Side-chain changes in a minibinder against a bacterial tyrosine phosphatase domain protein

The target was a bacterial tyrosine specific protein phosphatases domain-containing protein.

Target sequence: MIDYDQIFPELLIGSYPQDEEDVKRLRESGVTAVLNLQTDEDFDYLGVDWPALEAAYWKYGIQLRRVPIIDHDPIDLREKLPQAVRTLSQLLAADHTVYVHCTAGVGRSPAVVIAYLHWCRGWDLDRAVTSVKQHRPCSPSLEAIRGATEDLLRETGSKIMSSPSSSATPSARSTEESTS

Starting binder sequence: QSLADQIIEVVDERIEDPAARRRLRRLLEQAREIERTPQGRREIRRLFEIGVENAGEDAFPGRLLTQLAFLFYLQDNN

Backbone model:
């Protein structure tokens, strides 16, 4: 049976829908979009009839997006968090009520919602973690979230330091000391 | 006065580390370019206003830096 909690009026976290009846229940709860973090390997292991679920989403008018993240893999979670948060942010900006799920709704999907709060809504990380855990028992990888945050900061800083405008300026040292 | 300039004034009072201040100023200069369109200006304003409202006194510069980094990620992966 599907198991979920509402974090905000527009945002829910939960387990994977197993059949059309679960999809219907999500629609009756006001869900208009789903962000599915499961991999094809998850579907195989669980025996998910994915074509049947896709048909159910279409039948009930629920927008479906997938960003597969390998279960129990904090490296893959760290690498995929920016894409998952981008997708969640796009759905919310389009005024959807979004259901974010993985298999059990304990690891991958809470991590995505926590990162969304931290990166898009400006919450400090501890506040985002506490808020999500108050609504749903979960065990997200904080290491993956912190690592993904560091990756964003490093990539942005690197692009600024190596921009063509800095190479066009004769006074660069590291940035403007690159004489070779 | 741009929104980025208003935020810089607040940040300069609260960030003591000169290297962090320089990095934030570079990020805010990138935000000014995005701010030049009406859509970009609304999005930058929303992110800064959310950051100010949620930051608390001690954490605002770090959270602003994080929000700007993700905004640039979105711009580069648009």
């Amino acid at each position: 049976m599907i198991d979920y909690d509402q974090i905000f009026p527009e945002l829910l976290i939960g387990s994977y829908p197993q059949d059309e009846e679960d999809v219907k229940r999500l629609r009756e709860s006001g869900v208009t979009a789903v962000l599915n973090l499961q991999t094809d390997e998850d579907f195989d292991y669980l025996g998910v009839d994915w074509p049947a679920l896709e048909a159910a989403y279409w039948k009930y008018g629920i927008q479906l997006r997938r960003v597969p993240i390998i279960d129990h893999d904090p490296i893959d979670l760290r690498e995929k968090l920016p894409q998952a948060v981008r997708t969640l942010s796009q759905l919310l900006a389009a005024d959807h009520t979004v259901y974010v799920h993985c298999t059990a709704g304990v690891g991958r999907s809470p991590a995505v919602v926590i990162a969304y709060l931290h990166w898009c809504r400006g919450w400090d990380l501890d506040r985002a973690v506490t808020s999500v855990k108050q609504h749903r028992p979960c065990s997200p990888s904080l290491e993956a979230i912190r690592g993904a945050t560091e990756d964003l900061l490093r990539e942005t800083g690197s692009k600024i330091m190596s921009s063509p405008s800095s190479s066009a300026t004769p006074s660069a040292r590291s940035t403007e000391e690159s004489t070779s | 006065q741009s929104l980025a300039d208003q935020i810089i004034e607040v940040v300069d009072e609260r960030i003591e580390d000169p290297a962090a201040r320089r990095r934030l100023r570079r990020l805010l200069e990138q935000a000014r370019e995005i701010e030049r369109t009406p859509q970009g200006r609304r999005e930058i304003r929303r992110l800064f206003e959310i950051g100010v409202e949620n930051a608390g006194e001690d954490a605002f510069p770090g959270r602003l830096l994080t929000q700007l980094a993700f905004l640039f990620y979105l711009q580069d992966n648009n």

Every structure and outcome described here reflects how a predictive model saw the interface, and none was measured in a laboratory.

1. The first variant combined F70->I in the binder's fourth helix with N78->G at its C-terminus, and came out behind the starting design in the prediction. Neither sequence could be placed on the target with confidence, so no contact explained the difference. The starting design remained the reference.

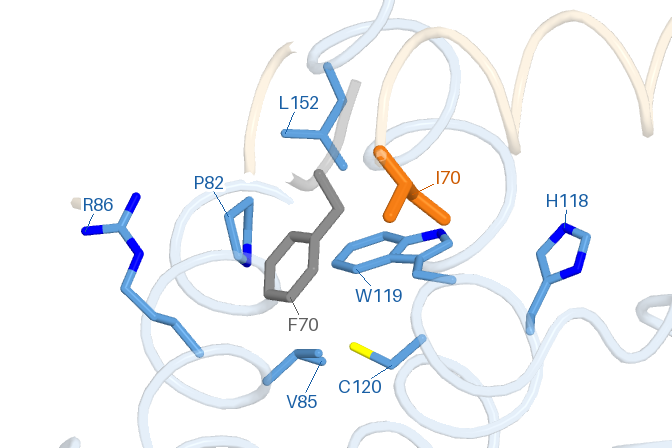
Binder change F70->I near target V85, R86, W119 and L152, with the old side chain in gray, the new one in orange and target residues in blue. Here and below, any dashes link polar atoms that lie close in one sampled model; the text goes by what most predictions agree on, which may be fewer bonds.

2. I50->L in helix 3 and R63->Q in helix 4 together put the design far ahead. A defined binding mode emerged, in which binder L50 lay against target R121, while binder Q63 hydrogen-bonded to both the backbone and side chain of target H118 and touched G122. A neutral amide may have suited this site better than a long, charged arginine, although neither change was tested alone. Both entered the reference.

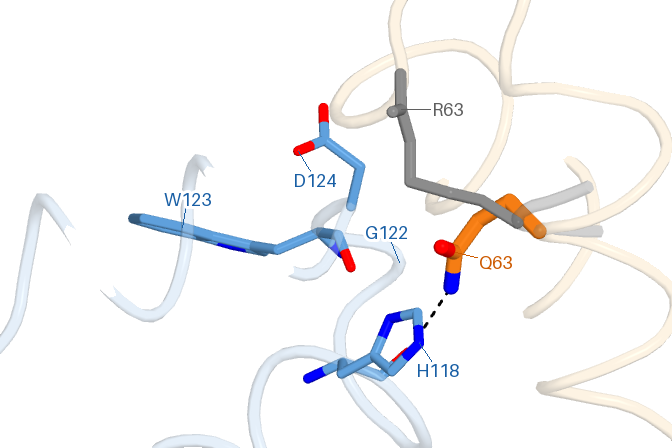
Binder change R63->Q beside target H118, G122, W123 and D124.

3. On its own, N54->D in helix 3 came out far behind. The asparagine had hydrogen-bonded to the backbone of target R121, rested against G122 and W123, and bonded through its own backbone to R127. With aspartate, the binder had no reliable placement. Since the two side chains are similar in size, the likely cause was chemical: an amide can donate a hydrogen bond to a backbone carbonyl, whereas a carboxylate cannot.

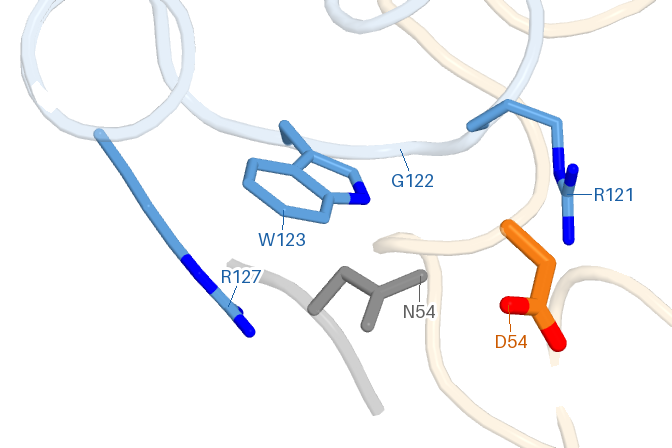
Binder change N54->D, overlaid on the reference pose, with target R121, G122, W123 and R127.

4. When N54->D was joined by G62->I and T66->I in helix 4, the variant fell behind the reference. The binder shifted, leaving D54 without a stable partner. Binder I62 only grazed target L153, and position 66 exchanged target H118 for T149 and L153 while keeping W119. Binder Q63 lost its bond to the target H118 backbone, and binder R26 and F70 parted from target I160 and P82, respectively. The isoleucines, as a pair, appeared to soften the cost of aspartate without cancelling it.

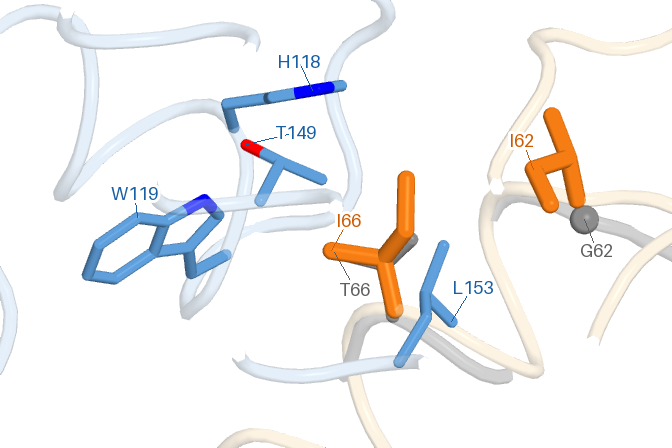
Binder changes T66->I and G62->I with target H118, W119, T149 and L153.

5. The prediction placed Q67->L, in helix 4, far behind. The glutamine had sat against target G122, and its replacement left the whole complex uncertain. That modest contact hardly accounted for so large a loss, though the exposed backbone of a glycine in a loop may favor a polar neighbor over a branched hydrocarbon.

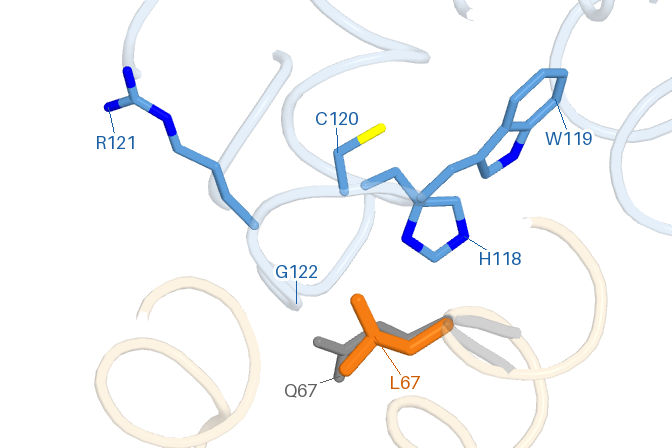
Binder change Q67->L alongside the target stretch from H118 to G122.

6. A variant carrying Q30->L in helix 2, N54->T in helix 3 and D76->E in helix 4 finished far behind. In the reference, binder Q30 had brushed target I160, binder N54 had held the R121 backbone, and binder D76 had formed a salt bridge with target K159. No dependable arrangement survived. Glutamate preserved the charge at position 76, so the shorter reach of threonine at 54 was a plausible cause, but the effects could not be separated.

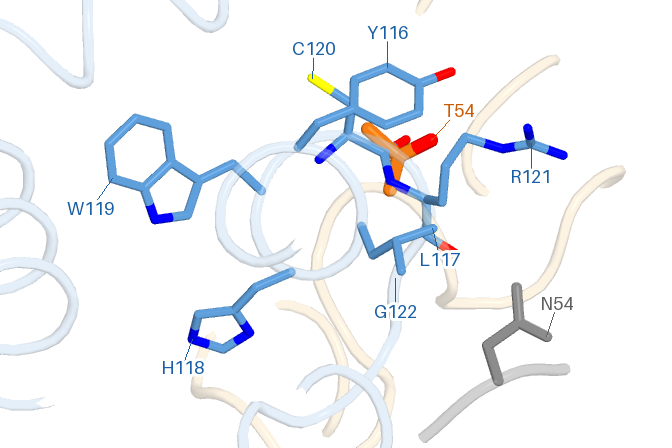
Binder change N54->T, overlaid on the reference pose, with target residues Y116 to G122.

7. With F72->Q in helix 4, the design came out behind. Both side chains lay against target T156, and the variant even added a contact between binder R26 and target M161. The pattern of contacts therefore did not explain the result. The broad, nonpolar ring may simply have covered the threonine better than a flexible amide did.

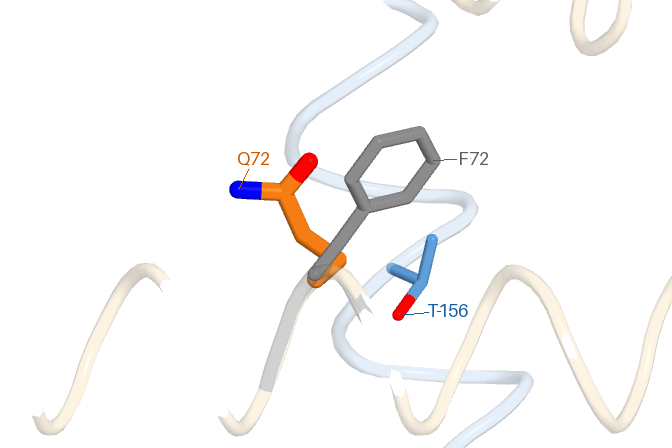
Binder change F72->Q next to target T156.

8. The single change L65->A in helix 4 moved the design far ahead in the prediction and was carried forward. Leucine and alanine each made only glancing contact with target L153, while binder R26 and D76 lost their packing against target I160 and K159, respectively. No new contact accounted for the gain. One possibility was that removing bulk at the edge of the interface let the helices settle more comfortably.

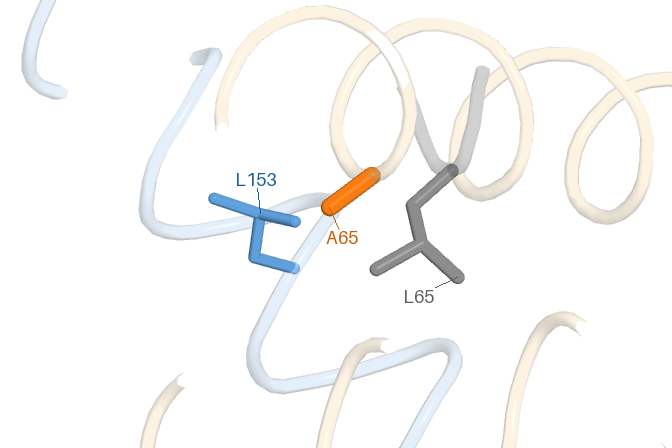
Binder change L65->A next to target L153.

9. R23->I in helix 2, made with A69->Y and N77->Y in helix 4, left the variant far behind the new reference. Binder R23 had leaned on target L153, and the backbone of binder N77 had bonded to target R86. Binder A69 had fitted against target L152 and L153, with a backbone hydrogen bond to T156. The variant could not be docked with confidence. A tyrosine in the space of an alanine may have forced the helices apart, although the other changes could have contributed.

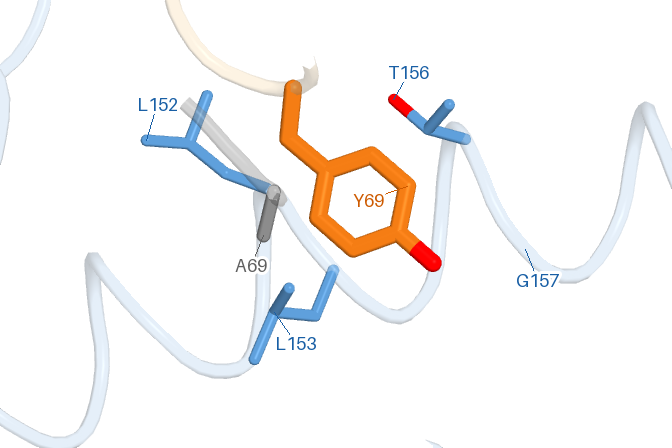
Binder change A69->Y with target L152, L153, T156 and G157.

10. The combination of Q30->M, N54->F and N77->D came out far behind. These positions had engaged target I160, the region around G122, and R86, respectively, and none kept a persistent contact as the binder moved. Binder Q63 gave up its hydrogen bonds to target H118 and met D124 instead, and binder R23 left target L153. Phenylalanine's inability to replace the amide hydrogen bond at position 54 was probably part of the cost.

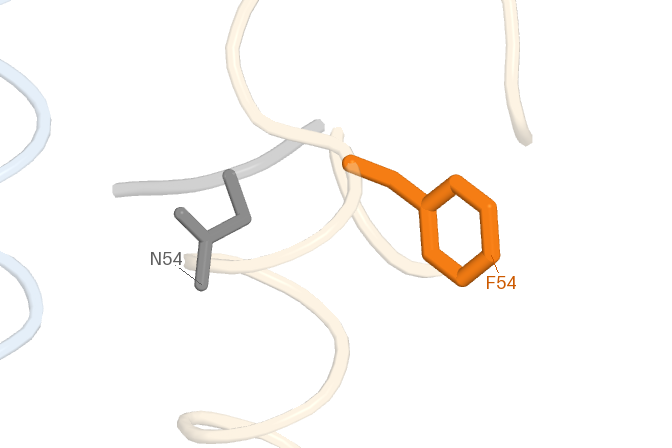
Binder change N54->F, with the earlier binder overlaid on the new pose and no target residue near enough to draw.

11. Introducing R26->D and L27->F in helix 2 along with F70->L in helix 4 set the design far behind. The two helix 2 residues had only skimmed the target near I160, whereas binder F70 had nestled among target V85, R86, W119, C120 and L152. No trustworthy complex was predicted for the variant. Leucine may have underfilled this largely hydrophobic pocket, but the charge reversal and added bulk in helix 2 could also have mattered.

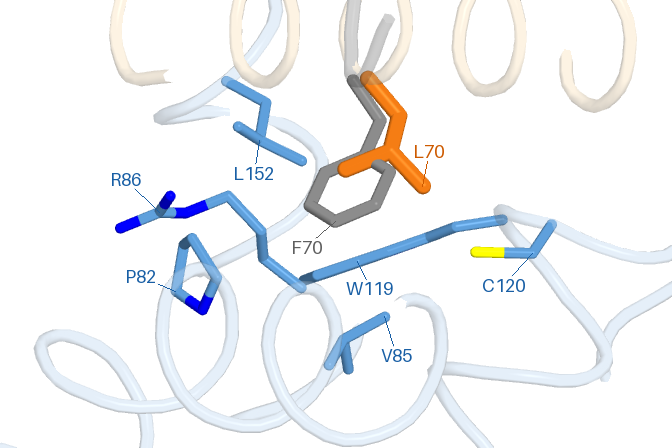
Binder change F70->L among target P82, V85, R86, W119, C120 and L152.

12. I34->V in helix 2, V52->L in helix 3 and T66->I in helix 4 came out ahead together, and all three passed into the reference. Positions 34 and 52 had no lasting target contact before or after. As the binder shifted, position 66 kept target W119 and T149 and traded H118 for L153. Isoleucine retains threonine's branching without its hydroxyl, which plausibly suited these mostly nonpolar neighbors, although the other changes may have helped through the binder's own fold.

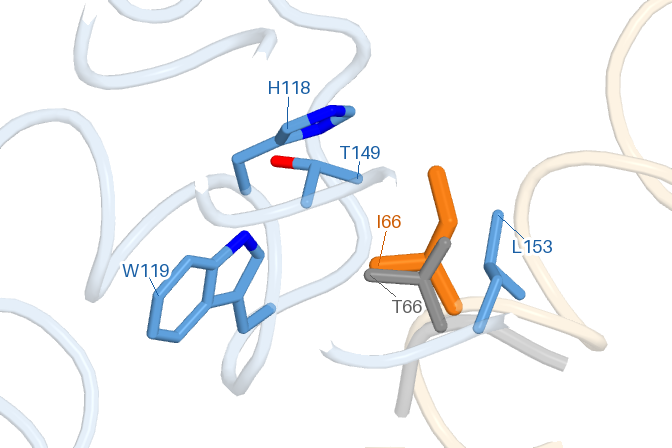
Binder change T66->I with target H118, W119, T149 and L153.

13. Three changes in helix 4, Q63->Y, Y73->I and N77->Y, put the variant far behind. Binder Q63 had supplied the hydrogen bonds to target H118, and binder N77 a backbone bond to target R86. Binder Y73 had laid its ring against target P82, R86 and L152 while hydrogen-bonding to the Q83 backbone. The binder's position became uncertain, perhaps because polar anchors at both ends of the helix were disturbed at once.

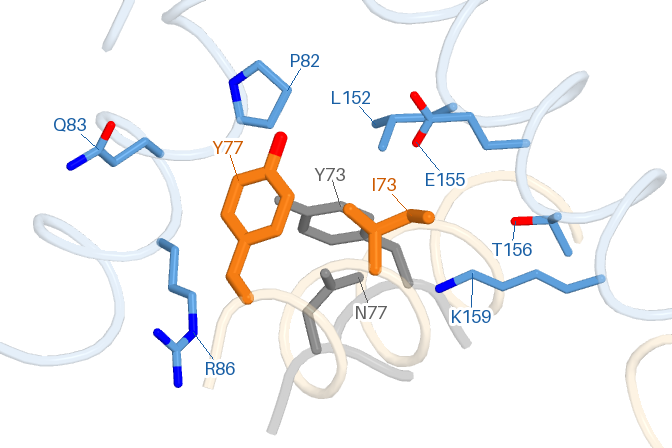
Binder changes Y73->I and N77->Y near target P82, Q83, R86, L152 and K159.

14. Pairing N54->E with Q63->G gave a variant that was far behind in the prediction. The binder adopted a different pose, in which neither position held on to the target. Both amides had bonded to the segment around target H118 and R121, and the loss of their hydrogen-bond donors probably released it. Glycine may also have destabilized helix 4.

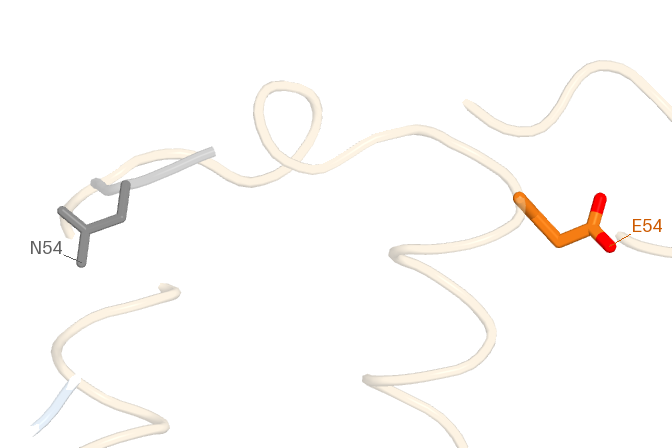
Binder change N54->E, with the earlier binder overlaid on the new pose and no target residue within drawing range.

15. N54->D, now made alone in the updated reference, came out far behind. The binder slid to a position where D54 touched and hydrogen-bonded to target W123, and binder Q63 gained a bond to that residue's backbone. Position 54, however, lost its links to target R121, G122 and R127. The new bonds apparently did not replace the old ones, supporting the inference that this site favored an amide donor despite the nearby arginines.

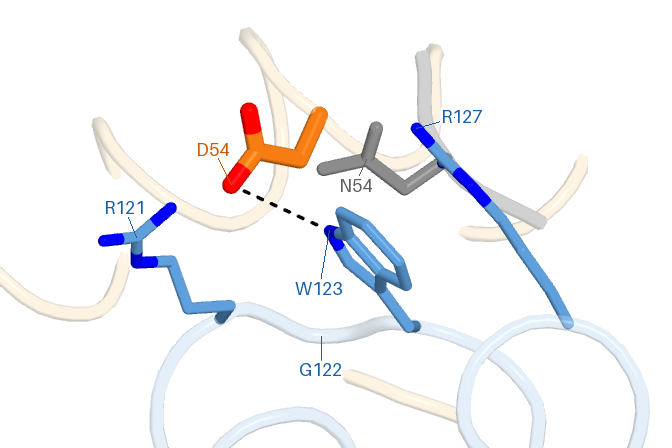
Binder change N54->D with target R121, G122, W123 and R127.

16. The helix 4 changes I66->L and N77->D left the design behind the reference. Binder L66 kept the isoleucine's partners and added target H118, while binder D77 formed a salt bridge with target R86 in place of the backbone hydrogen bond. In the shifted complex, binder L27 and A69 packed against target I160 and T156, respectively, and binder Y73 bonded to target R86. These gains did not explain the outcome, and showed that added contacts need not improve a prediction.

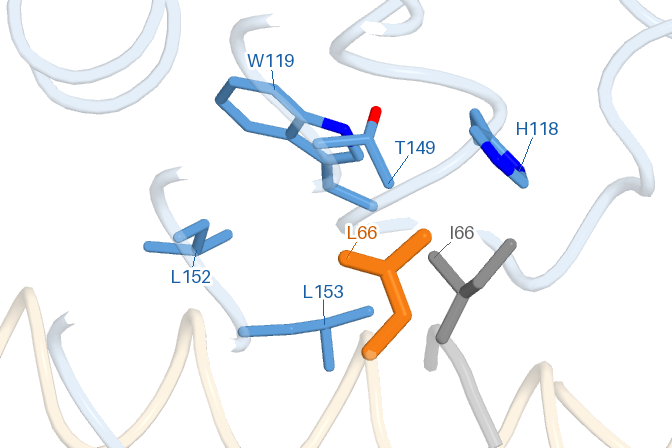
Binder change I66->L with target H118, W119, T149, L152 and L153.

The best design was variant 12, which carried I34->V, I50->L, V52->L, R63->Q, L65->A and T66->I. It came out far ahead of the starting design, with a confidently predicted interface.

Final binder sequence: QSLADQIIEVVDERIEDPAARRRLRRLLEQAREVERTPQGRREIRRLFELGLENAGEDAFPGQLAIQLAFLFYLQDNN

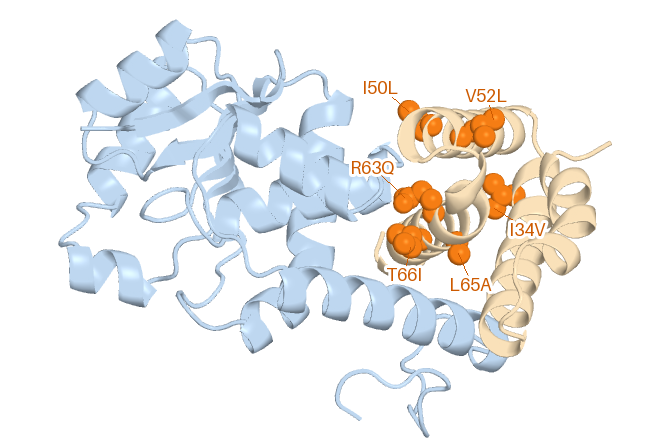
The final complex, with the target in pale blue, the binder in pale orange and side chains that differ from the start as orange spheres.

Overall, the predictions favored a binder that laid helix 4 across a largely hydrophobic surface and anchored it with polar groups at either end. At the center, binder I66, a small A69 and an aromatic F70 covered the patch around target W119, L152 and L153, while binder Y73 reached the target Q83 backbone. Near the target's G122 loop, the preference was for neutral amides at binder positions 54, 63 and 67, with binder L50 against target R121. At the other end, binder D76 and N77 met target K159 and R86, and helix 2 added peripheral contacts.

The firmest evidence came from single changes, which favored binder N54, Q67 and F72, and alanine over leucine at 65. The remaining preferences rested on combined changes. On that basis, the predictions argued against replacing N54, especially with an acid, and against leucine at 67 or glutamine at 72. More tentatively, they disfavored bulk at 69, loss of the amides at 63 and 77, and removal of the aromatic rings at 70 and 73.